The binder covered a surface made of two helical patches and the loops beside them, offering a mix of exposed hydrophobic side chains, charges and bare backbone. That surface belonged to a glutaredoxin domain-containing protein from Planococcus antarcticus, and the binder was an antibody Fv. Nothing here was measured: every structure and every effect on binding is a prediction.

The target sequence: MKISVYTQTGCGPCKLFKMWLRVEEILYEEKNISENKDYLEEFLAFKAKGVPFTLIEEEGHQTQYVGATSTLKNELRRRKEAKQPKL

The starting design: VH: EVQLVESGGGLVQPGGSLRLSCAASGFEFVVAISHWVRQAPGKGLEWIGEIDIDEGKTNVHEKFKDRFTISVDKAKNSAYLQMNSLRAEDTAVYYCTRTYWGFDIPYEFEVWGQGTLVTVSS VL: DIQLTQSPSSLSASVGDRVTITCRASESIYYDISGKLQWYQQKPGKAPKLLIYAASRLQSGVPSRFSGSGSGTDFTLTISSLQPEDFATYYCQQSLLYSTFGQGTKLEIK

Here is the predicted structure of the unmutated complex.
């Protein structure tokens, strides 16, 4: 499972979501669109409404989320638990 | 109660410098971003820039980068706007504002100061 | 830079009227700015007050007669039944990458 999070400088919700990901021990790659034109071009190509914008890539499937919603957080927990069959 | 108080405004001659302060009180949030916004007399709002209070990272509008610098003193819970090479067109009320976020807060919490007047005049 | 144009620049209305103000991004390399679009109210001599964020979400403590709508680069602030205290100037703002304000819409009572 590969998780990419598009962010921008000055994004409070992005900072909170990154902190949440670290607390949950979920590995991710941050793509800051303020700091890298290639990330900005990728972000624009998705026609995303804003940041944070999350891509989950797993087994040839890609799922997109706008914002750090409870739907996204619940899905990330579900996928994490599915990879840990005995806790 | 969260409050922001701007200070440091006043009369300054063209070419002069001025440092505005924004002191915050009543703070207990996880993430805070401060902004500076100005409003010339009878005109609209103009965004100057922002600073991440914790990390000190800034984003200043290209129009102002050469003359204006934003900084923070995290220990004093204060943000600053350093204005150099002032011109008559910089005459405005200068506001500081902060947006706060926390894990247990279901909305963006935003606070504005009352503003401080800067007058650039001979 | 994204430039925001509000329409109208000013209007007069009566108490009880439905008022609609539009905000349009005129330089749009972005397909949709709704996630970073805010509306503000400002009364004379006062700091601006946040009404709406993320294009349509009502800020805490703001009366339900205020609503925001739109997507892409075209947005609307609506006051469903104008009250005397709504006499103010209204601004849209976007904060994707950097922030810009619309030029403002002055709402006057007839």
């Amino acid at each position: 499972m590969k998780i990419s999070v598009y962010t921008q400088t000055g994004c409070g919700p992005c900072k909170l979501f990154k902190m949440w990901l670290r607390v949950e021990e979920i590995l991710y790659e941050e793509k800051n669109i303020s700091e890298n034109k290639d990330y900005l071009e990728e972000f624009l190509a998705f026609k995303a409404k804003g940041v944070p914008f999350t891509l989950i890539e797993e087994e040839g499937h890609q799922t997109q989320y706008v914002g750090a919603t409870s739907t996204l957080k619940n899905e990330l927990r579900r996928r994490k638990e599915a990879k840990q069959p005995k806790l | 109660e969260v409050q922001l108080v701007e200070s440091g405004g006043g009369l300054v001659q063209p070419g002069g410098s001025l440092r505005l302060s924004c002191a915050a009180s009543g703070f207990e949030f996880v993430v805070a971003i401060s902004h500076w916004v100005r409003q010339a007399p009878g005109k609209g709002l103009e965004w100057i820039g922002e600073i991440d209070i914790d990390e000190g990272k800034t984003n200043v509008h290209e129009k102002f980068k050469d003359r204006f610098t934003i900084s923070v003193d995290k220990a004093k819970n204060s943000a600053y706007l350093q204005m150099n090479s002032l011109r008559a067109e910089d005459t405005a009320v200068y506001y500081c504002t902060r947006t706060y976020w926390g894990f247990d807060i279901p909305y963006e919490f935003e606070v504005w100061g009352q503003g401080t007047l800067v007058t650039v005049s001979s | 830079d994204i430039q925001l144009t509000q329409s109208p620049s000013s209007l007069s209305a009566s108490v009880g009227d439905r008022v609609t103000i539009t905000c349009r991004a005129s330089e749009s390399i972005y397909y949709d700015i709704s996630g970073k679009l805010q509306w503000y109210q400002q009364k004379p001599g006062k700091a601006p007050k946040l009404l709406i964020y993320a294009a349509s979400r009502l800020q805490s403590g703001v009366p339900s007669r205020f609503s925001g709508s739109g997507s892409g680069t075209d947005f609307t602030l609506t006051i469903s039944s104008l009250q005397p205290e709504d006499f103010a100037t209204y601004y849209c703002q976007q904060s994707l990458l950097y922030s810009t304000f619309g030029q403002g819409t002055k709402l006057e009572i007839k």

Numbering runs sequentially along each chain, not by an antibody scheme. Binder residues carry the label heavy or light, and all others belong to the target. Each trial was built on, and compared with, the best design so far, which we'll call the reference.

## Trial 1: heavy 30, light 36

We began with heavy V30→E, in CDR-H1, and light K36→Y, in CDR-L1. The valine had rested against L16 and M19, while the lysine only grazed Q8, C11, K49 and V51. Basically, the pair pushed predicted binding upward and became the reference.

The glutamate kept M19 but let go of L16, and light L96 eased off F43. The tyrosine lay against K49 and G50 and hydrogen-bonded to the V51 backbone. A flat ring with a hydroxyl plausibly suited that loop better than a flexible lysine, though neither mutation was tested alone.

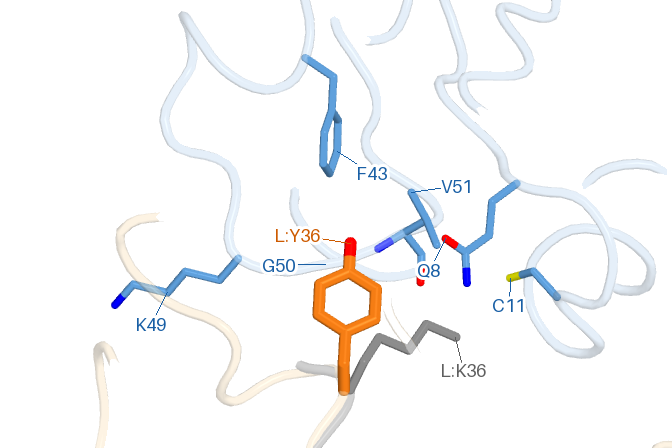
Light K36→Y near target K49, G50 and V51, with the old side chain gray, the new one orange and the target's residues blue. In every panel, a dashed line is a polar contact in that particular model; only those that persist from model to model count as bonds in the text.

## Trial 2: heavy 52 and 57, light 95

Next came heavy D52→Y and heavy K57→Q, in CDR-H2, with light S95→T, in CDR-L3. The aspartate had formed a salt bridge with K15, the lysine had touched T9 and paired with E35, and the serine had hydrogen-bonded to Q8 through backbone. According to the prediction, these mutations made the binder far worse at holding the target, and they were dropped.

The binder adopted a different pose, with the tyrosine against K15 and K18, the glutamine hydrogen-bonded to K18 and the threonine just brushing G12. The lost charge pairs and Q8 bond had probably helped fix its orientation.

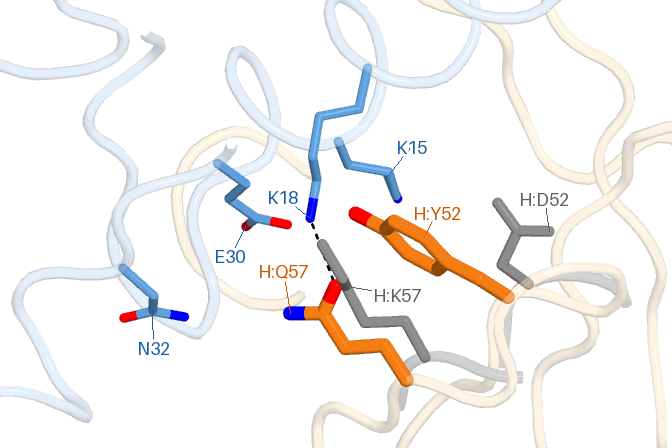
Heavy K57→Q and heavy D52→Y near target K15, K18, E30 and N32, with the old binder laid onto the new pose.

## Trial 3: heavy 52, 57 and 59

This trial combined heavy D52→S, heavy K57→R and heavy N59→R. The aspartate and lysine had bridged to K15 and E35 respectively, and the asparagine had skimmed T9. The combination greatly weakened predicted binding, so the reference stayed.

Heavy R57 preserved the T9 and E35 contacts, and heavy R59 hydrogen-bonded to the S34 backbone, but the serine offered K15 no charge. The pose shifted, drawing heavy E30 and heavy V31 off the K15 to M19 helix. As in trial 2, removing heavy D52 was a likely, though unisolated, cause.

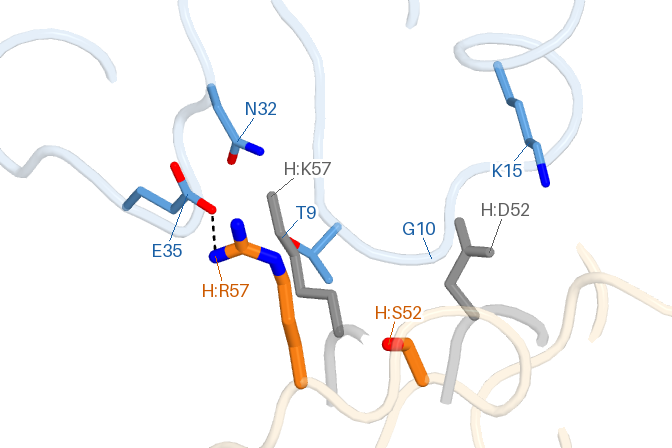
Heavy K57→R and heavy D52→S beside target T9, G10, K15 and E35.

## Trial 4: heavy 33

Heavy I33→F changed a CDR-H1 residue that had sat against G10. Basically, it pushed computed binding downward and was set aside.

The ring spread over G10, C11 and G12. Elsewhere, however, heavy F103 left W20, light G35 lost its backbone hydrogen bond with K49, and light Y36 slipped off K49. In this setting, the extra bulk may have disturbed the fit farther away.

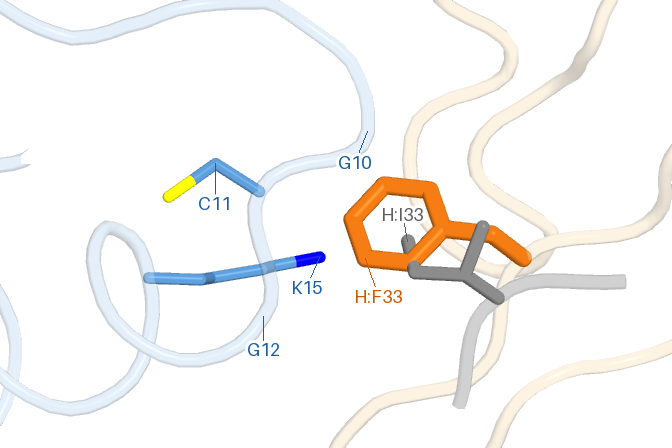
Heavy I33→F beside target G10, C11, G12 and K15.

## Trial 5: heavy 54, light 96 and 97

Here we had heavy D54→T, light L96→S and light L97→E. Heavy D54 had paired with K15, and light L96 had lightly contacted Q8, I33 and F43. Light L97 had nestled against I33, S34 and L40, with a backbone hydrogen bond to Q8. The prediction made this variant much worse at holding the target, and it was discarded.

The complex could not be placed reliably, so there were no new contacts to read. Putting polar and charged groups against a greasy patch was a plausible cost, as was removing a salt bridge.

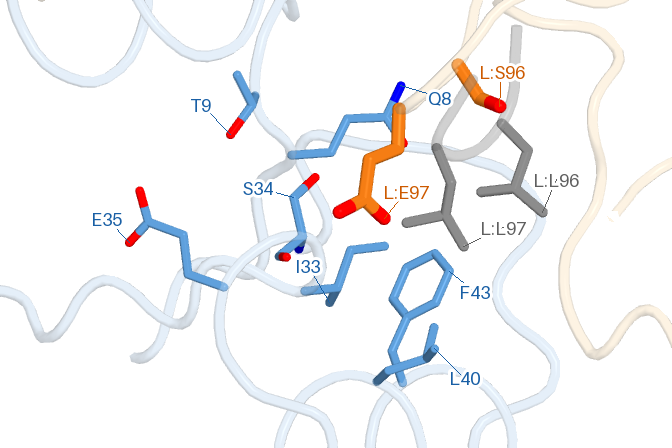
Light L97→E and light L96→S near target I33, L40 and F43, with the variant laid onto the earlier pose.

## Trial 6: light 96

Light L96→F replaced the CDR-L3 leucine that only just reached Q8, I33 and F43. The mutation improved modelled binding and joined the reference.

The phenylalanine settled against I33 and F43, presumably filling hydrophobic space that leucine had left open. The gain came even though light Y30 lost its contact with L44, and light D32 and light Y36 lost theirs with K49.

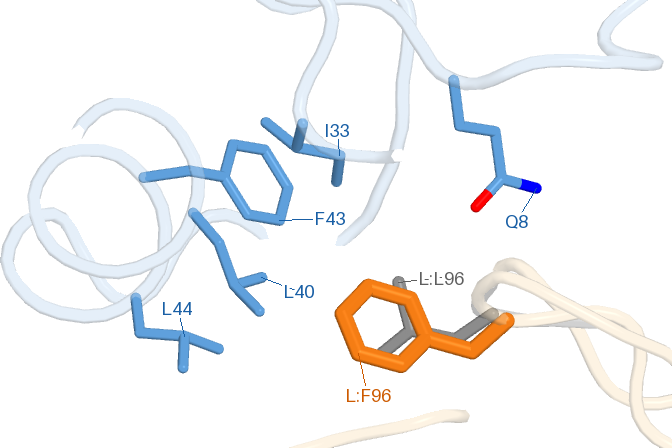
Light L96→F among target Q8, I33, L40, F43 and L44.

## Trial 7: heavy 99

Heavy T99→N altered a CDR-H3 residue with no consistent target contact. Basically, it moved predicted binding nowhere, and the threonine stayed.

The asparagine did not engage the target either, which probably explained the indifference. Light Y30 regained L44, without evident benefit.

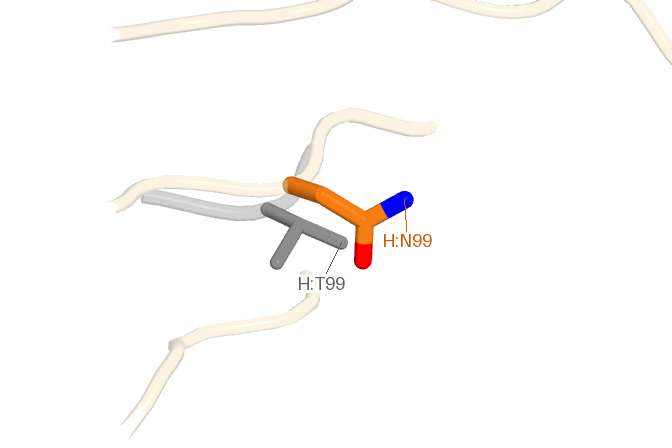
Heavy T99→N, with no target residue close enough to draw.

## Trial 8: heavy 33, light 30 and 31

Heavy I33→F was now combined with light Y30→G and light Y31→F, both in CDR-L1. Heavy I33 had touched G10, light Y30 had no stable partner, and light Y31 had leaned on L44 and K47. According to the prediction, the trio made the binder better at holding the target, and all three entered the reference.

Light F31 lay against F43, L44 and K49, while light G30 stayed out of contact. Heavy F33 covered G10, C11 and K15, and heavy N59 met T9. Shedding the hydroxyl and a bulky neighbour may have let light F31 sit deeper. Heavy I33→F alone had hurt in trial 4, so either its effect depended on context or the other mutations outweighed it.

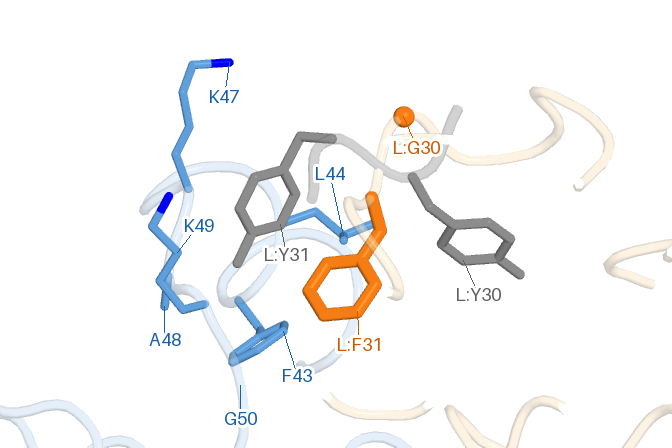
Light Y31→F and light Y30→G near target F43, L44, K47 and K49.

## Trial 9: heavy 33 and 55, light 36

We then saw heavy F33→L, heavy E55→D and light Y36→K. The phenylalanine had covered G10, C11 and K15, the glutamate had paired with K15, and the tyrosine had engaged G50 and the V51 backbone. Together they sharply weakened computed binding and were rejected.

The aspartate kept the salt bridge, but the leucine reached only G10, and the lysine made glancing contacts without the V51 hydrogen bond. The missing rings therefore seemed the likelier cause, consistent with trial 1.

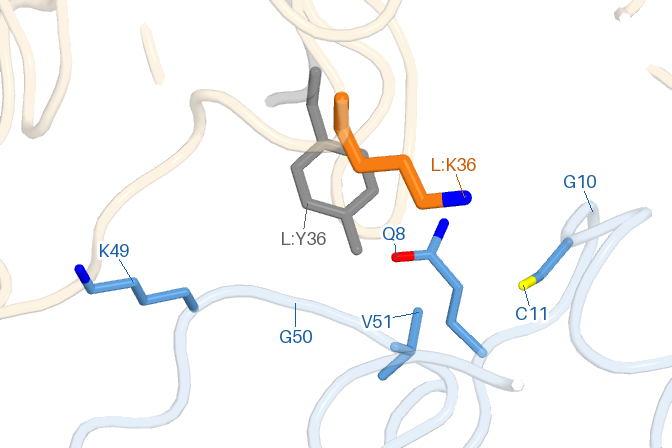
Light Y36→K near target Q8, C11, G50 and V51.

## Trial 10: heavy 54, light 31

Heavy D54→E came with light F31→L. The aspartate was by then only brushing K15, whereas the phenylalanine lay against F43, L44 and K49. Basically, the pair pushed predicted binding downward and was not kept.

The glutamate remained marginal to K15. The leucine merely grazed A48, although light I29 picked up L44. Being hydrophobic was apparently not enough, and the ring's breadth probably mattered.

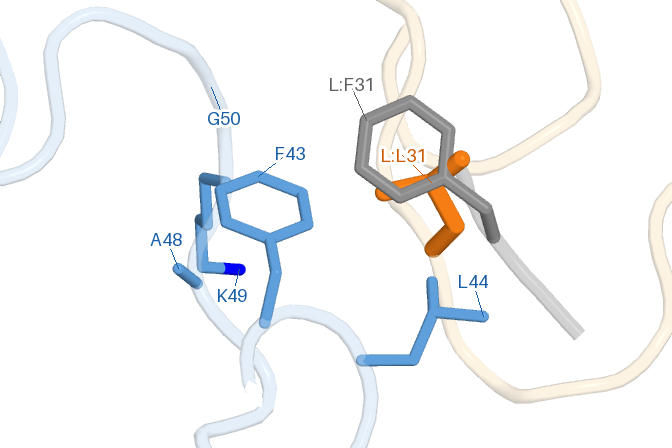
Light F31→L near target F43, L44, A48 and K49.

## Trial 11: heavy 54, light 31 and 96

The mutations were heavy D54→N, light F31→S and light F96→H. Heavy D54 had skimmed K15, light F31 had met F43, L44 and K49, and light F96 had met I33, L40 and F43. According to the prediction, they left the binder far worse at holding the target, and the reference stood.

No trustworthy binding geometry emerged. Both hydrophobic rings around F43 had given way to more polar side chains, which likely removed much of the light chain's grip.

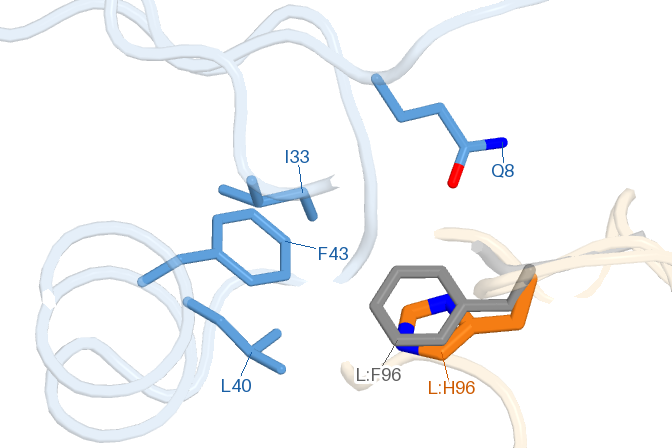
Light F96→H near target Q8, I33, L40 and F43, with the variant laid onto the earlier pose.

## Trial 12: heavy 102, light 29

Heavy G102→S and light I29→S changed residues in faint contact with L16 and L44, respectively. They had essentially no effect on predicted binding and were not carried forward.

Heavy S102 still brushed L16, and light S29 had no lasting contact. Both positions seemed too peripheral for these changes to matter.

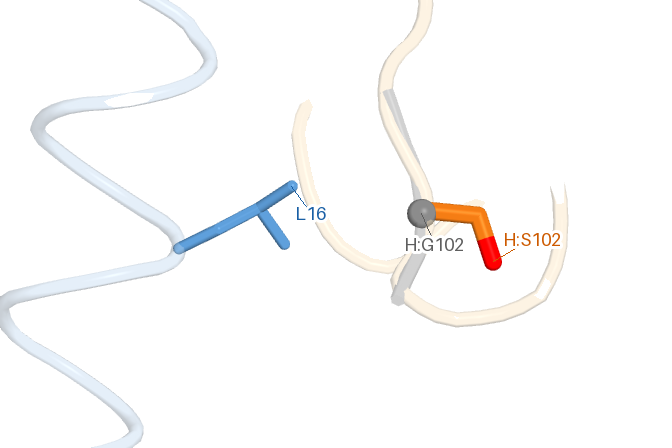
Heavy G102→S beside target L16.

## Trial 13: heavy 57 and 101, light 97

This trial joined heavy K57→R, heavy W101→T and light L97→Y. The lysine had touched T9 and paired with E35, the tryptophan had covered G12, P13 and L16, and the leucine had contacted Q8, I33 and L40. Basically, the set pushed modelled binding downward, leaving the reference unchanged.

The tyrosine kept the leucine's contacts and added S34. The arginine bridged to the target's E30 and E35 but came close to the like-charged K18. The threonine lost P13, and heavy E30 left M19. Repulsion, reduced hydrophobic cover or both could have been responsible.

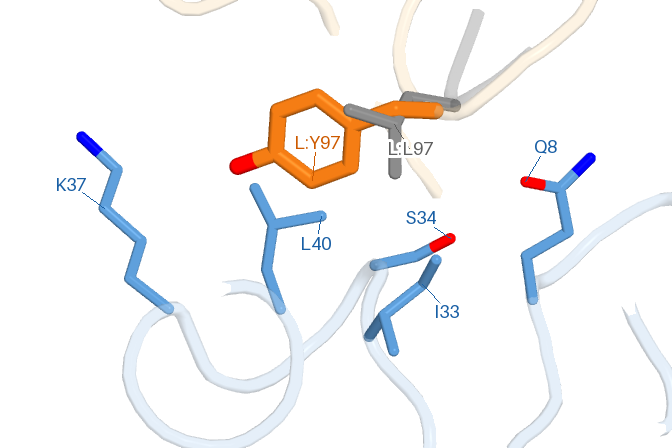
Light L97→Y beside target Q8, I33, S34 and L40.

## Trial 14: light 31

Light F31→E replaced the ring resting on F43, L44 and K49. According to the prediction, this made the binder far worse at holding the target, and the phenylalanine stayed.

The glutamate managed only a faint contact with K47. Because it came alone, this mutation clearly tied the loss to this position. Nearby lysines might have seemed to invite an acid, but the site apparently favored a broad nonpolar face, as trials 10 and 11 had suggested.

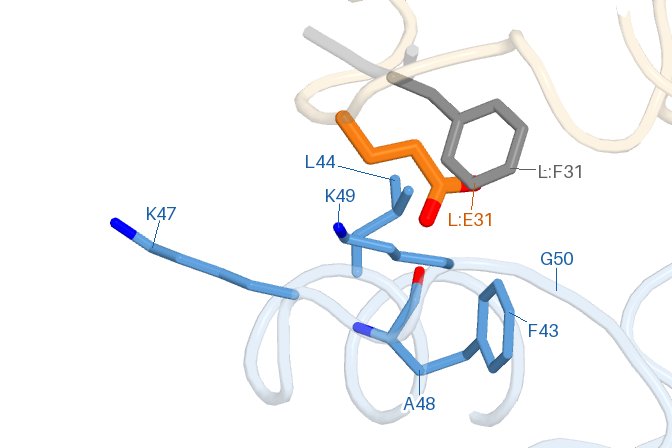
Light F31→E near target F43, L44, K47 and K49.

## Trial 15: heavy 99

Heavy T99→Q revisited the threonine that lacked a regular target partner. It left computed binding about the same and was not adopted.

Like asparagine before it, glutamine found no steady contact, suggesting that this position contributed little to the interface.

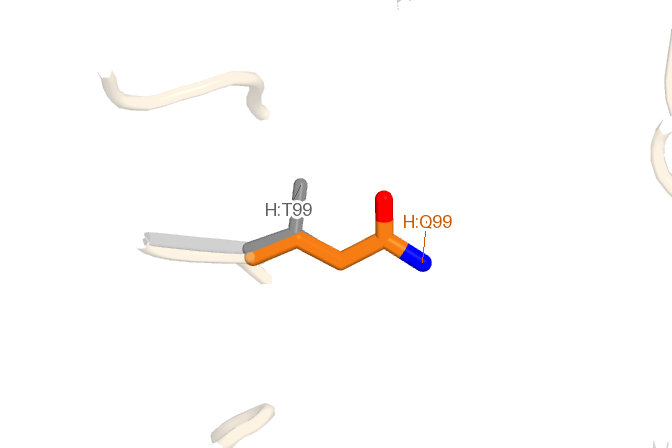
Heavy T99→Q, with no target residue near enough to show.

## What this target wants

The best design was the one from trial 8, carrying heavy V30→E, heavy I33→F, light Y30→G, light Y31→F, light K36→Y and light L96→F. It had a confidently modelled interface and was predicted to bind far better than the start.

Its sequence: VH: EVQLVESGGGLVQPGGSLRLSCAASGFEFEVAFSHWVRQAPGKGLEWIGEIDIDEGKTNVHEKFKDRFTISVDKAKNSAYLQMNSLRAEDTAVYYCTRTYWGFDIPYEFEVWGQGTLVTVSS VL: DIQLTQSPSSLSASVGDRVTITCRASESIGFDISGYLQWYQQKPGKAPKLLIYAASRLQSGVPSRFSGSGSGTDFTLTISSLQPEDFATYYCQQSFLYSTFGQGTKLEIK

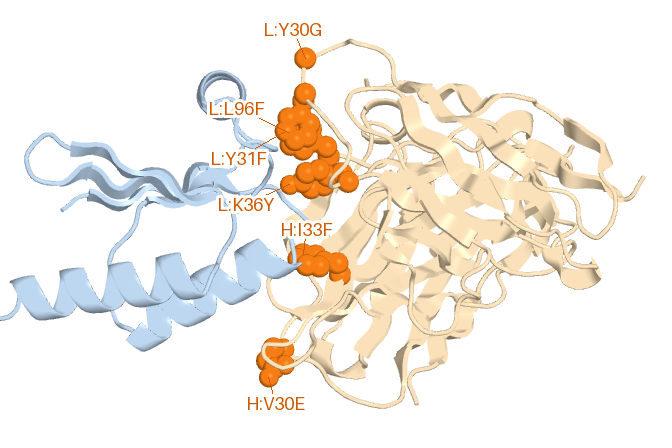
The final complex, with the target pale blue, the binder pale orange and the side chains that differ from the start as orange spheres.

The predictions favored, most clearly, phenylalanines at light 31 and light 96, covering the hydrophobic patch of I33, L40, F43 and L44, with light L97 alongside. Evidence from combined mutations also supported a tyrosine at light 36 to reach the V51 backbone, and keeping the backbone hydrogen bonds that tied light S95 and light L97 to Q8.

On the heavy chain, the favored arrangement placed acids at heavy 52 and 55 against K15, and a lysine at heavy 57 against E35. Heavy V31, heavy W101 and heavy F103 covered the helix from G12 to M19, while the value of heavy F33 remained uncertain. Heavy 99, heavy 102 and light 29 tolerated the small changes tried but gained nothing.

The predictions argued against shrinking the interface rings, stripping the charge from heavy 52, and putting polar or charged side chains against the patch around F43.